# Changes to a minibinder against prophage minor tail protein Z

The target is prophage minor tail protein Z from Bacillales.

Target sequence: MIEINMHHAEELERLFSRTPKEARKVIARAVNRSAVSARAKASQEIRSKYIIRASDVKSAIKLDKANPSKLSAQVRASGPVIPLMKFDVTPTKPNDMKVRARVKKGGGRKTIQRGFVANMGNSHTNIFKRVGDRRLPIKGLYGPSIAQMMGEATIIANVTNHAQETLDRRLMHELNRLLYGG

Starting binder: YRPSQLRMMRLSGLLVRIKMVAGKDDHSDPLVREFAALMDEVYRSGKYPLEKLDELIEIAERYLEKVEEEARQ

This is the structural model for those sequences.
């Protein structure tokens, strides 16, 4: 599990425990807007590097929001490794053709030696490979999980920087509202 | 959190405390005008230098002390 935390230092927490509830509401609002933006950025970053459906990315990235009692938010990616079939794969149905797959953008599909497309009767088609020289046992092939994708140093850095820049803007926006329109 | 963000959070607390004590800001007050002018500068620039944020905090603290003293009378 990989988390992007909108968290604060111990000194900040002590300060905020003495901060009025209305101010804590304002701060929580800004933190949550930044966290929502960070989740969107994480999805964008993942899909810019991996050939995967947006729905699969979105379902794996969860947001734990801040509130006046908890001024931190978390963008969390979790879940299992993704069946290889969900990436860029040919063929999409069982047949005699060689299986070729691509997980990341850039480069071509690679032939999966001794791989084949099958449906194992639970309504899930995937790419399988025999373990040995016999017809059985077989094993399913998988790519990385969404959490593994989000954990890449470049993706984490970009999402974190985006979240920090967004929080700066949202905090200043809220200060302006308190001053003028409140 | 960045140092600028901590300062902005502290300012949020100060502004709310002022509103709780005073109800409305007295826009004729020189401190309120000074704060508003500096805040507008910082907001328009899109940059949040710590020096400017510290000035805003000092002004807000002085105004809070003023309105709290007035409320005791």
């Amino acid at each position: 599990m990989i988390e992007i935390n909108m968290h604060h230092a111990e000194e900040l927490e002590r300060l905020f425990s003495r901060t009025p509830k209305e101010a804590r509401k304002v701060i929580a609002r800004a933190v949550n807007r930044s966290a929502v933006s960070a989740r969107a950025k994480a999805s964008q970053e993942i899909r810019s590097k991996y050939i995967i459906r947006a729905s699969d990315v979105k379902s794996a990235i969860k947001l734990d929001k801040a509130n006046p009692s908890k001024l931190s938010a978390q963008v969390r990616a979790s879940g299992p490794v993704i069946p290889l079939m969900k990436f860029d794969v040919t063929p999409t149905k069982p047949n005699d053709m060689k299986v070729r797959a691509r997980v990341k953008k850039g480069g071509g599909r690679k032939t999966i030696q001794r791989g084949f497309v099958a449906n194992m009767g639970n309504s899930h088609t995937n790419i399988f490979k025999r373990v040995g020289d016999r017809r059985l046992p077989i094993k399913g092939l998988y790519g990385p999980s969404i959490a593994q994708m989000m954990g890449e140093a470049t993706i984490i850095a970009n999402v974190t920087n985006h979240a920090q820049e967004t929080l700066d803007r949202r905090l200043m926006h809220e200060l302006n509202r308190l001053l003028y329109g409140g | 959190y960045r140092p600028s963000q901590l300062r902005m959070m502290r300012l949020s607390g100060l502004l709310v405390r002022i509103k709780m004590v005073a109800g409305k800001d007295d826009h004729s007050d020189p401190l309120v005008r000074e704060f508003a002018a500096l805040m507008d500068e910082v907001y328009r620039s899109g940059k949040y230098p710590l020096e400017k944020l510290d000035e805003l905090i000092e002004i807000a603290e002085r105004y809070l002390e003023k309105v709290e003293e007035e409320a005791r009378q």

All structures and binding effects here are model predictions, and experiments might show something different.

## Round 1: Leu11Tyr and Tyr48Phe

Leu11, in the binder's first helix, touches target Leu175, while binder Tyr48 lies in a loop against target Asp168 and Met172. What happens when they become tyrosine and phenylalanine, respectively?

Result: The pair brings a predicted loss, so the starting design remains the running best. The variant cannot be placed reliably on the target, and neither change can be blamed alone.

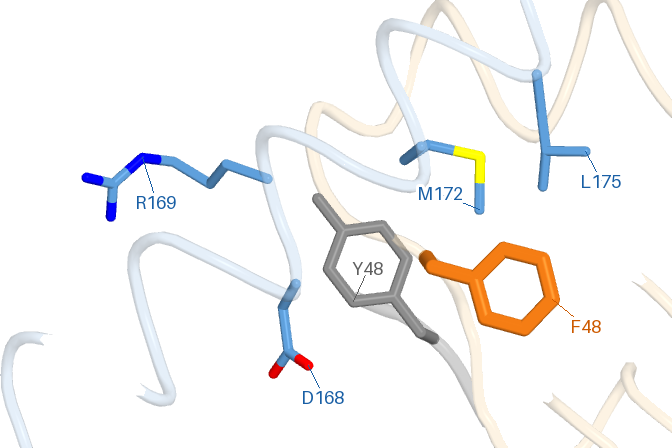
Tyr48Phe is overlaid on the earlier pose near target Asp168 and Met172, with the old side chain gray, the new one orange and target residues blue. Each close-up shows one of several predicted models, with close polar atoms joined by dashes; the text counts only contacts that most of the models share.

## Round 2: Arg17Gly and Tyr48Thr

Binder Arg17, in the first helix, rests on target Pro20, and binder Tyr48 meets target Asp168 and Met172. How does the design fare with glycine at 17 and threonine at 48?

Result: This is a predicted loss, and both changes are dropped. The bound arrangement is uncertain. Both substitutions remove packing surface and glycine may loosen the helix, but their effects cannot be separated.

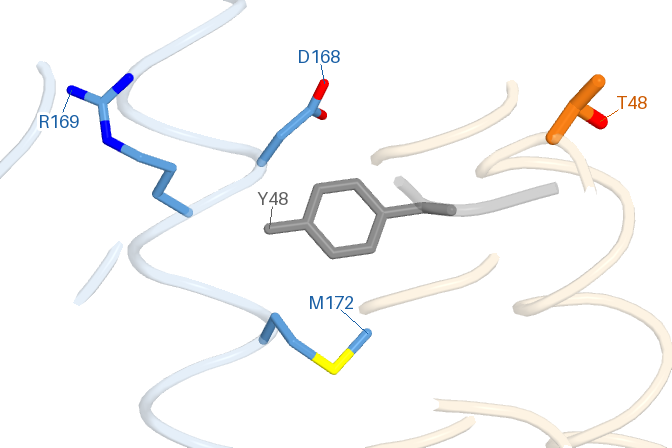
Tyr48Thr is overlaid on the earlier pose beside target Asp168, Arg169 and Met172.

## Round 3: Leu11Ile

Binder Leu11 leans on target Leu175. Does it matter if isoleucine moves the side chain's branch closer to the backbone?

Result: Predicted binding is essentially unchanged, and Leu11 stays. Isoleucine also reaches target Leu175, suggesting that either hydrophobic shape serves here.

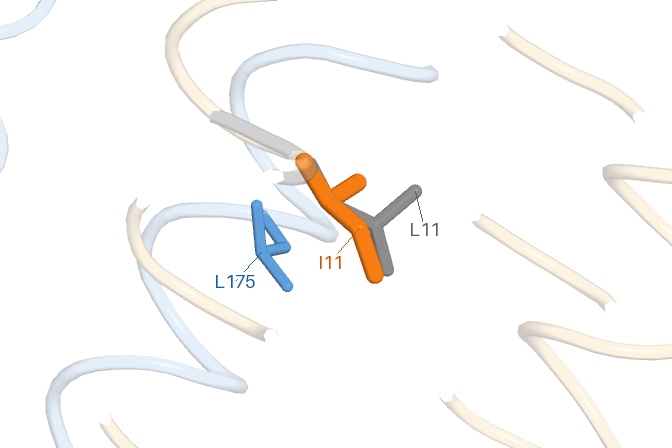
Leu11Ile is shown with target Leu175.

## Round 4: Ser12Ile

Ser12, in the binder's first helix, only grazes target Ala23, Val26, Ile27, Leu175 and Leu178. What does isoleucine do in its place?

Result: A predicted gain makes this the running best. Ile12 settles against all five residues, probably filling a hydrophobic pocket that the small, polar serine leaves mostly empty.

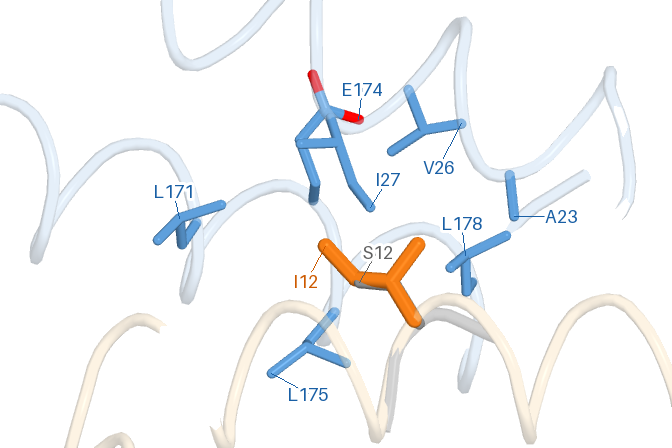
Ser12Ile appears among target Ala23, Val26, Ile27, Leu175 and Leu178.

## Round 5: Arg10Met

Arg10, in the binder's first helix, makes only glancing contact with the target's Leu15. How does uncharged methionine compare?

Result: It gives a predicted loss and is set aside. Met10 does pack against the target's Leu15, so the contacts do not explain the outcome.

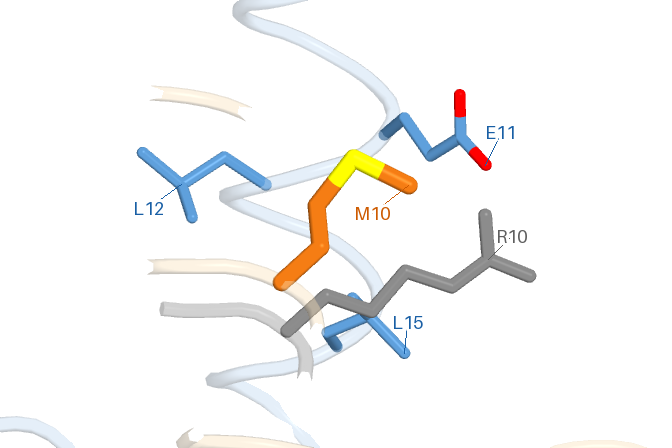
Arg10Met is drawn near target Glu11, Leu12 and Leu15.

## Round 6: Leu15Val

The binder's own Leu15, in the first helix, sits against target Leu178. What follows from shortening it to valine?

Result: A predicted loss follows, and leucine is retained. Val15 touches target Leu175 and Leu179 instead. Elsewhere, binder Met8 loses contact with target Leu175, and binder Asp40 loses its hydrogen bond to target Tyr180. The shorter side chain may shift how the helices sit together.

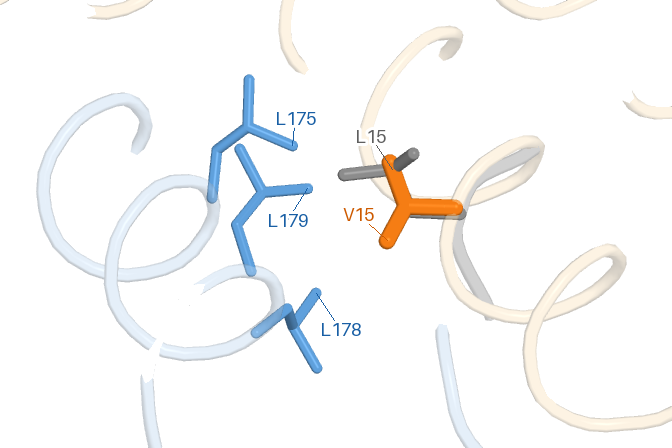
Leu15Val is shown beside target Leu175, Leu178 and Leu179.

## Round 7: Met20Leu

Met20, late in the binder's first helix, lies against Pro20 in a target loop. What is the effect of leucine here?

Result: The change is a predicted loss, so Met20 stays. Leucine only brushes the proline, perhaps because it lacks methionine's reach and flexibility.

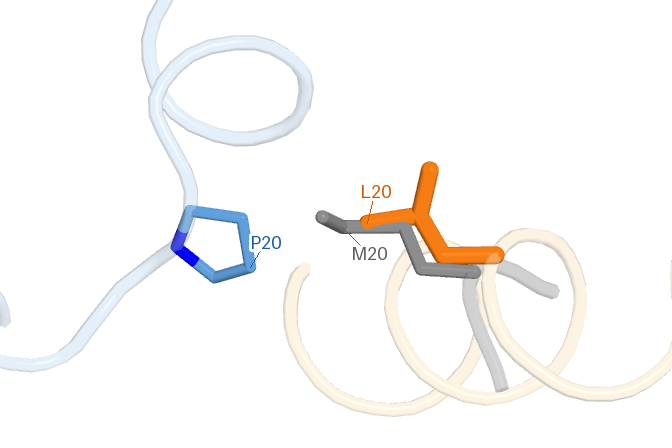
Met20Leu appears next to target Pro20.

## Round 8: Leu15Asp

Binder Leu15 makes a nonpolar contact with target Leu178. How does the interface respond to a short, negatively charged aspartate?

Result: The predicted loss is large, and the running best stands. No dependable bound arrangement emerges. A likely cause is the cost of stripping water from a charge to place it among the target's leucines.

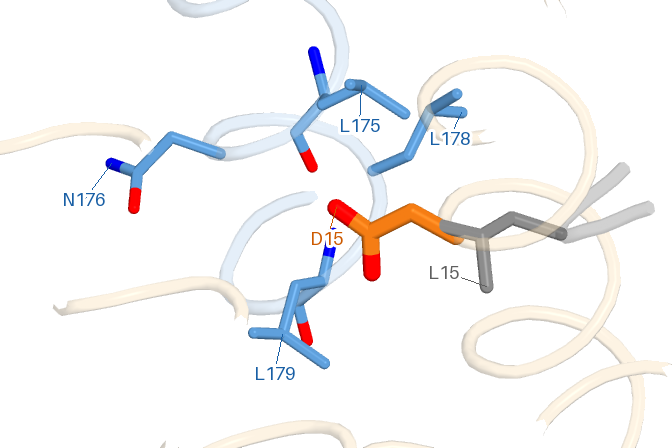
Leu15Asp is overlaid on the earlier pose near target Leu175, Leu178 and Leu179.

## Round 9: Arg17Glu

Binder Arg17 contacts target Pro20. What happens when glutamate reverses its charge?

Result: Reversal produces a predicted loss, and arginine is kept. Glu17 still touches the proline, so that contact does not account for the difference. Charge or side-chain length may matter.

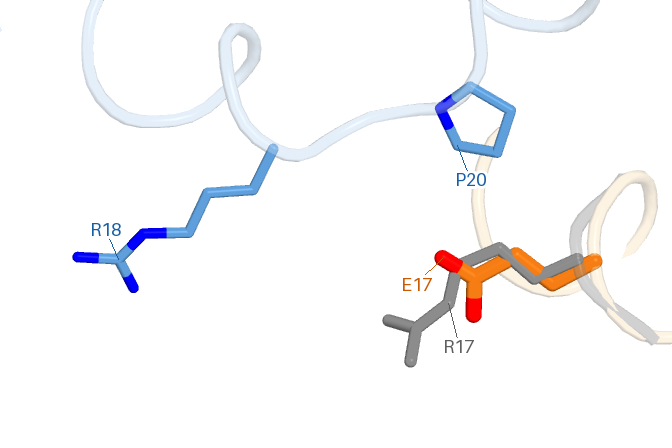
Arg17Glu is drawn with target Arg18 and Pro20.

## Round 10: Leu15Glu

Glutamate reaches one carbon farther than aspartate. How does it fare in place of binder Leu15, against target Leu178?

Result: Glutamate also causes a large predicted loss and is discarded. Its contacts cannot be assigned with confidence. Together with valine and aspartate, it suggests that this position needs both nonpolar character and leucine's size or shape.

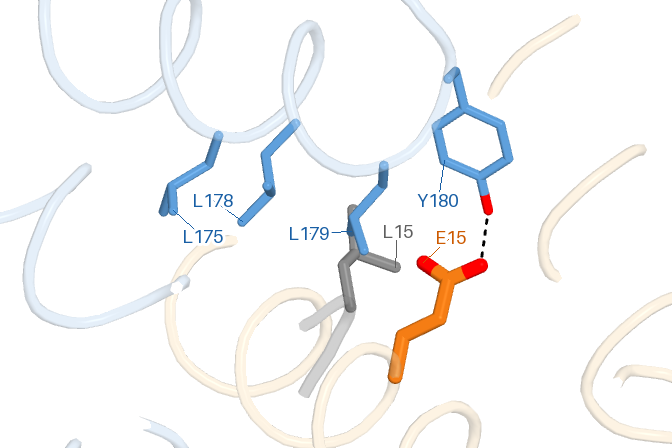
Leu15Glu is shown near target Leu175, Leu178, Leu179 and Tyr180.

## Round 11: Lys19Val

Lys19, in the binder's first helix, lies against target Leu178 and hydrogen-bonds to its backbone. What does a change to valine bring?

Result: It brings a predicted loss, leaving Lys19 in place. Val19 has no consistent contact with the target. It is probably too short, and its side chain cannot donate a hydrogen bond.

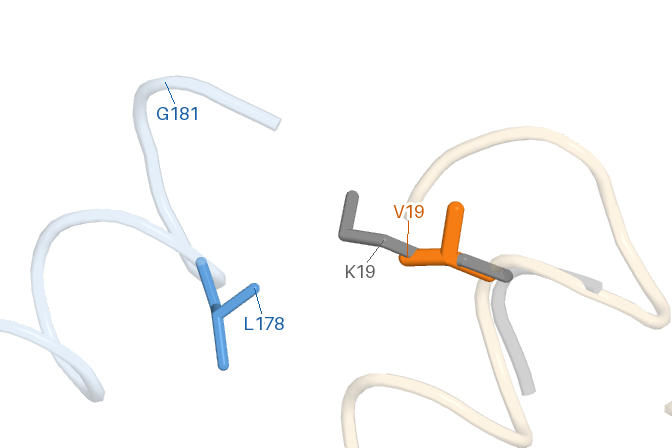
Lys19Val appears with target Leu178 and Gly181.

## Round 12: Arg10Leu

Binder Arg10 just skims the target's Leu15. How does a branched hydrophobic residue, leucine, do here?

Result: Leucine registers a predicted loss and is not carried forward. It only grazes target Leu15 and Arg18. Since methionine also loses, this peripheral position may favor a charged, water-friendly side chain.

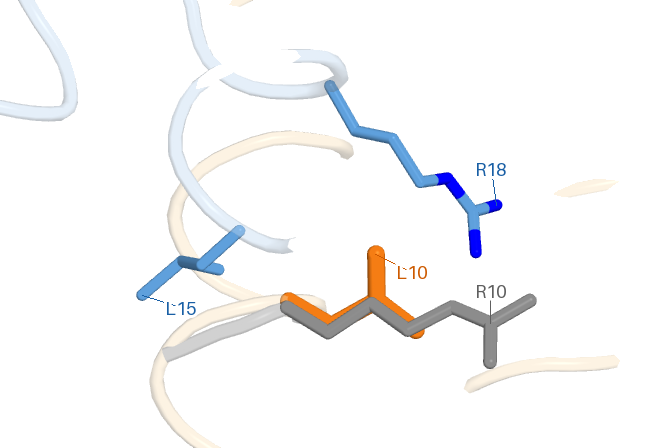
Arg10Leu is drawn beside target Leu15 and Arg18.

## Round 13: Arg2Lys

Arg2, in the binder's opening loop, touches target Gln164 and forms a salt bridge with target Asp168. Does lysine behave differently?

Result: Predicted binding holds about level, and Arg2 remains. Lysine preserves both interactions, which suggests that either positive side chain can partner the aspartate.

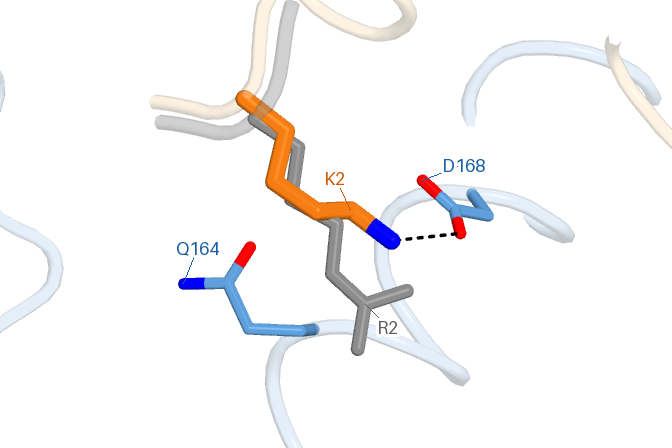
Arg2Lys is shown with target Gln164 and Asp168.

## Round 14: Ile12Met

Binder Ile12 nestles among target Ala23, Val26, Ile27, Leu175 and Leu178. What happens with the longer, unbranched methionine?

Result: A large predicted loss keeps isoleucine in the running best. Met12 holds on to target Val26, Leu175 and Leu178 and adds Leu171, but gives up Ala23 and Ile27. Binder Leu15 and Lys19 also stop packing against target Leu178. The pocket appears to need compact bulk, which neither serine nor methionine supplies.

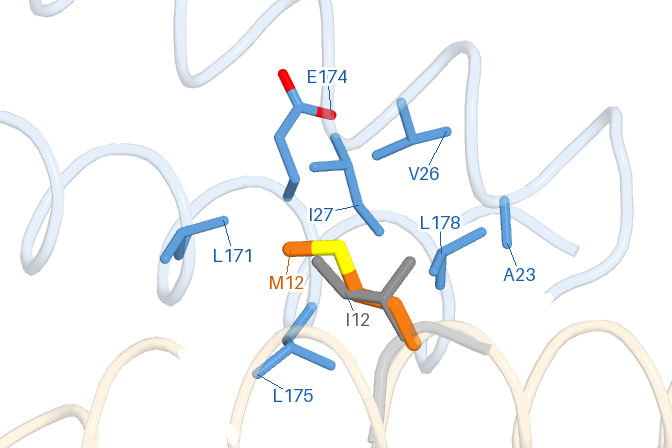
Ile12Met appears among target Ala23, Val26, Ile27, Leu171, Leu175 and Leu178.

## Round 15: Gly13Glu and Met39Phe

Gly13, in the binder's first helix, scarcely reaches target Thr19, Pro20 and Ala23. Met39, in its second helix, rests on target Met172, Leu175 and Leu179. What do glutamate at 13 and phenylalanine at 39 do together?

Result: They yield a predicted gain, and both join Ile12 in the running best. Glu13 touches and hydrogen-bonds to target Thr19, while Phe39 keeps methionine's partners and adds target Asn176. Binder Leu6 now meets the target's Leu15, and binder Arg17 hydrogen-bonds to the backbone of target Arg18. The new polar contacts, a steadier helix without glycine or the ring's broader surface could each contribute, so neither change gets sole credit.

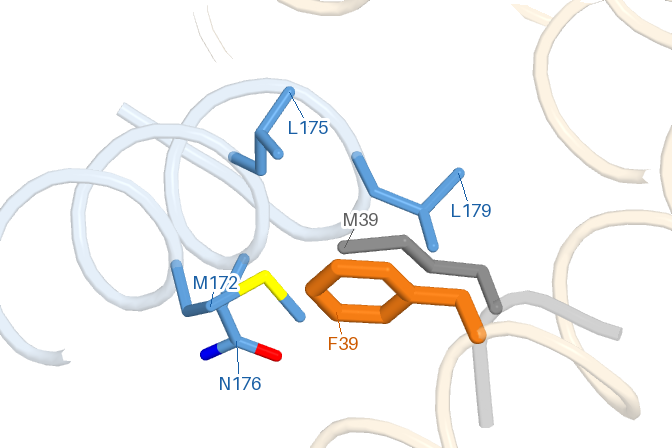
Met39Phe is drawn against target Met172, Leu175, Asn176 and Leu179.

## Round 16: Leu6Tyr and Val16Arg

In the binder's first helix, Leu6 touches the target's Leu15, and Val16 touches target Glu22, Ala23 and Leu178. How do the larger tyrosine at 6 and arginine at 16 compare?

Result: There is no clear predicted gain or loss, and neither is adopted. Both keep the same partners, and Arg16 shows no salt bridge to target Glu22. These sites may tolerate extra bulk, although opposing effects could also cancel.

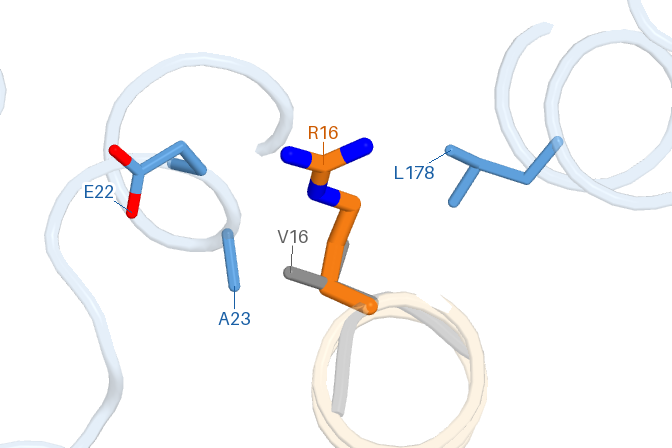
Val16Arg is shown near target Glu22, Ala23 and Leu178.

## Round 17: Tyr1Met

In the running best, Tyr1 at the tip of the binder's opening loop contacts target Leu12 and Leu167 and hydrogen-bonds to the backbone of target Leu71. What comes of replacing it with methionine?

Result: The predicted gain is large, and this variant becomes the running best. Met1 lies against target His7 and Leu12, without the hydrogen bond or the Leu167 contact. A flexible side chain may fit more easily than a rigid ring, but the contacts alone do not explain so large an effect.

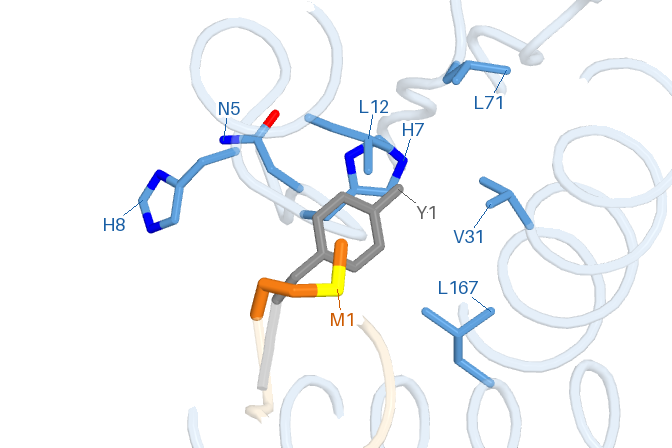
Tyr1Met appears with target His7, Leu12, Leu71 and Leu167.

## The design with Tyr1Met, Ser12Ile, Gly13Glu and Met39Phe

The best design overall carries these four changes. It shows a large predicted gain over the start, and its interface is modelled with confidence.

Final binder: MRPSQLRMMRLIELLVRIKMVAGKDDHSDPLVREFAALFDEVYRSGKYPLEKLDELIEIAERYLEKVEEEARQ

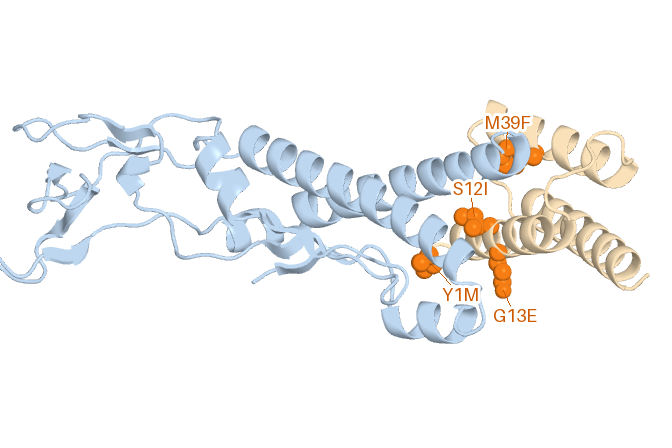
The whole complex shows the target in pale blue and the binder in pale orange, with side chains that differ from the start as orange spheres.

## What this target wants from a binder

The predictions favor a closely fitted hydrophobic face against the target's helices, especially around target Ala23, Val26, Ile27, Leu171, Met172, Leu175, Leu178 and Leu179. On the binder, isoleucine is the preferred residue among those tried at 12, as is leucine at 15, while 11 accepts either. Binder Met8, Met9, Phe35, Tyr43 and Tyr48 extend this face, though none is tested alone. Phe39 adds to it and is favored as a pair with Glu13.

Around this core, the predictions favor methionine at binder positions 1 and 20, arginine at 10 and 17, and either arginine or lysine at 2, facing target Asp168. Binder Gln5 supplies hydrogen bonds to target Gln164 and Asp168, and binder Asp40 to target Tyr180. Lysine is preferred over valine at binder position 19, although its contacts do not persist in the final model.

The predictions argue most strongly against an acidic residue at binder position 15 or methionine at 12. They also disfavor the shorter side chains tried at 15, 19 and 20, hydrophobic replacements at 10 and charge reversal at 17. Added hydrophobic surface seems to help only where its shape suits the target.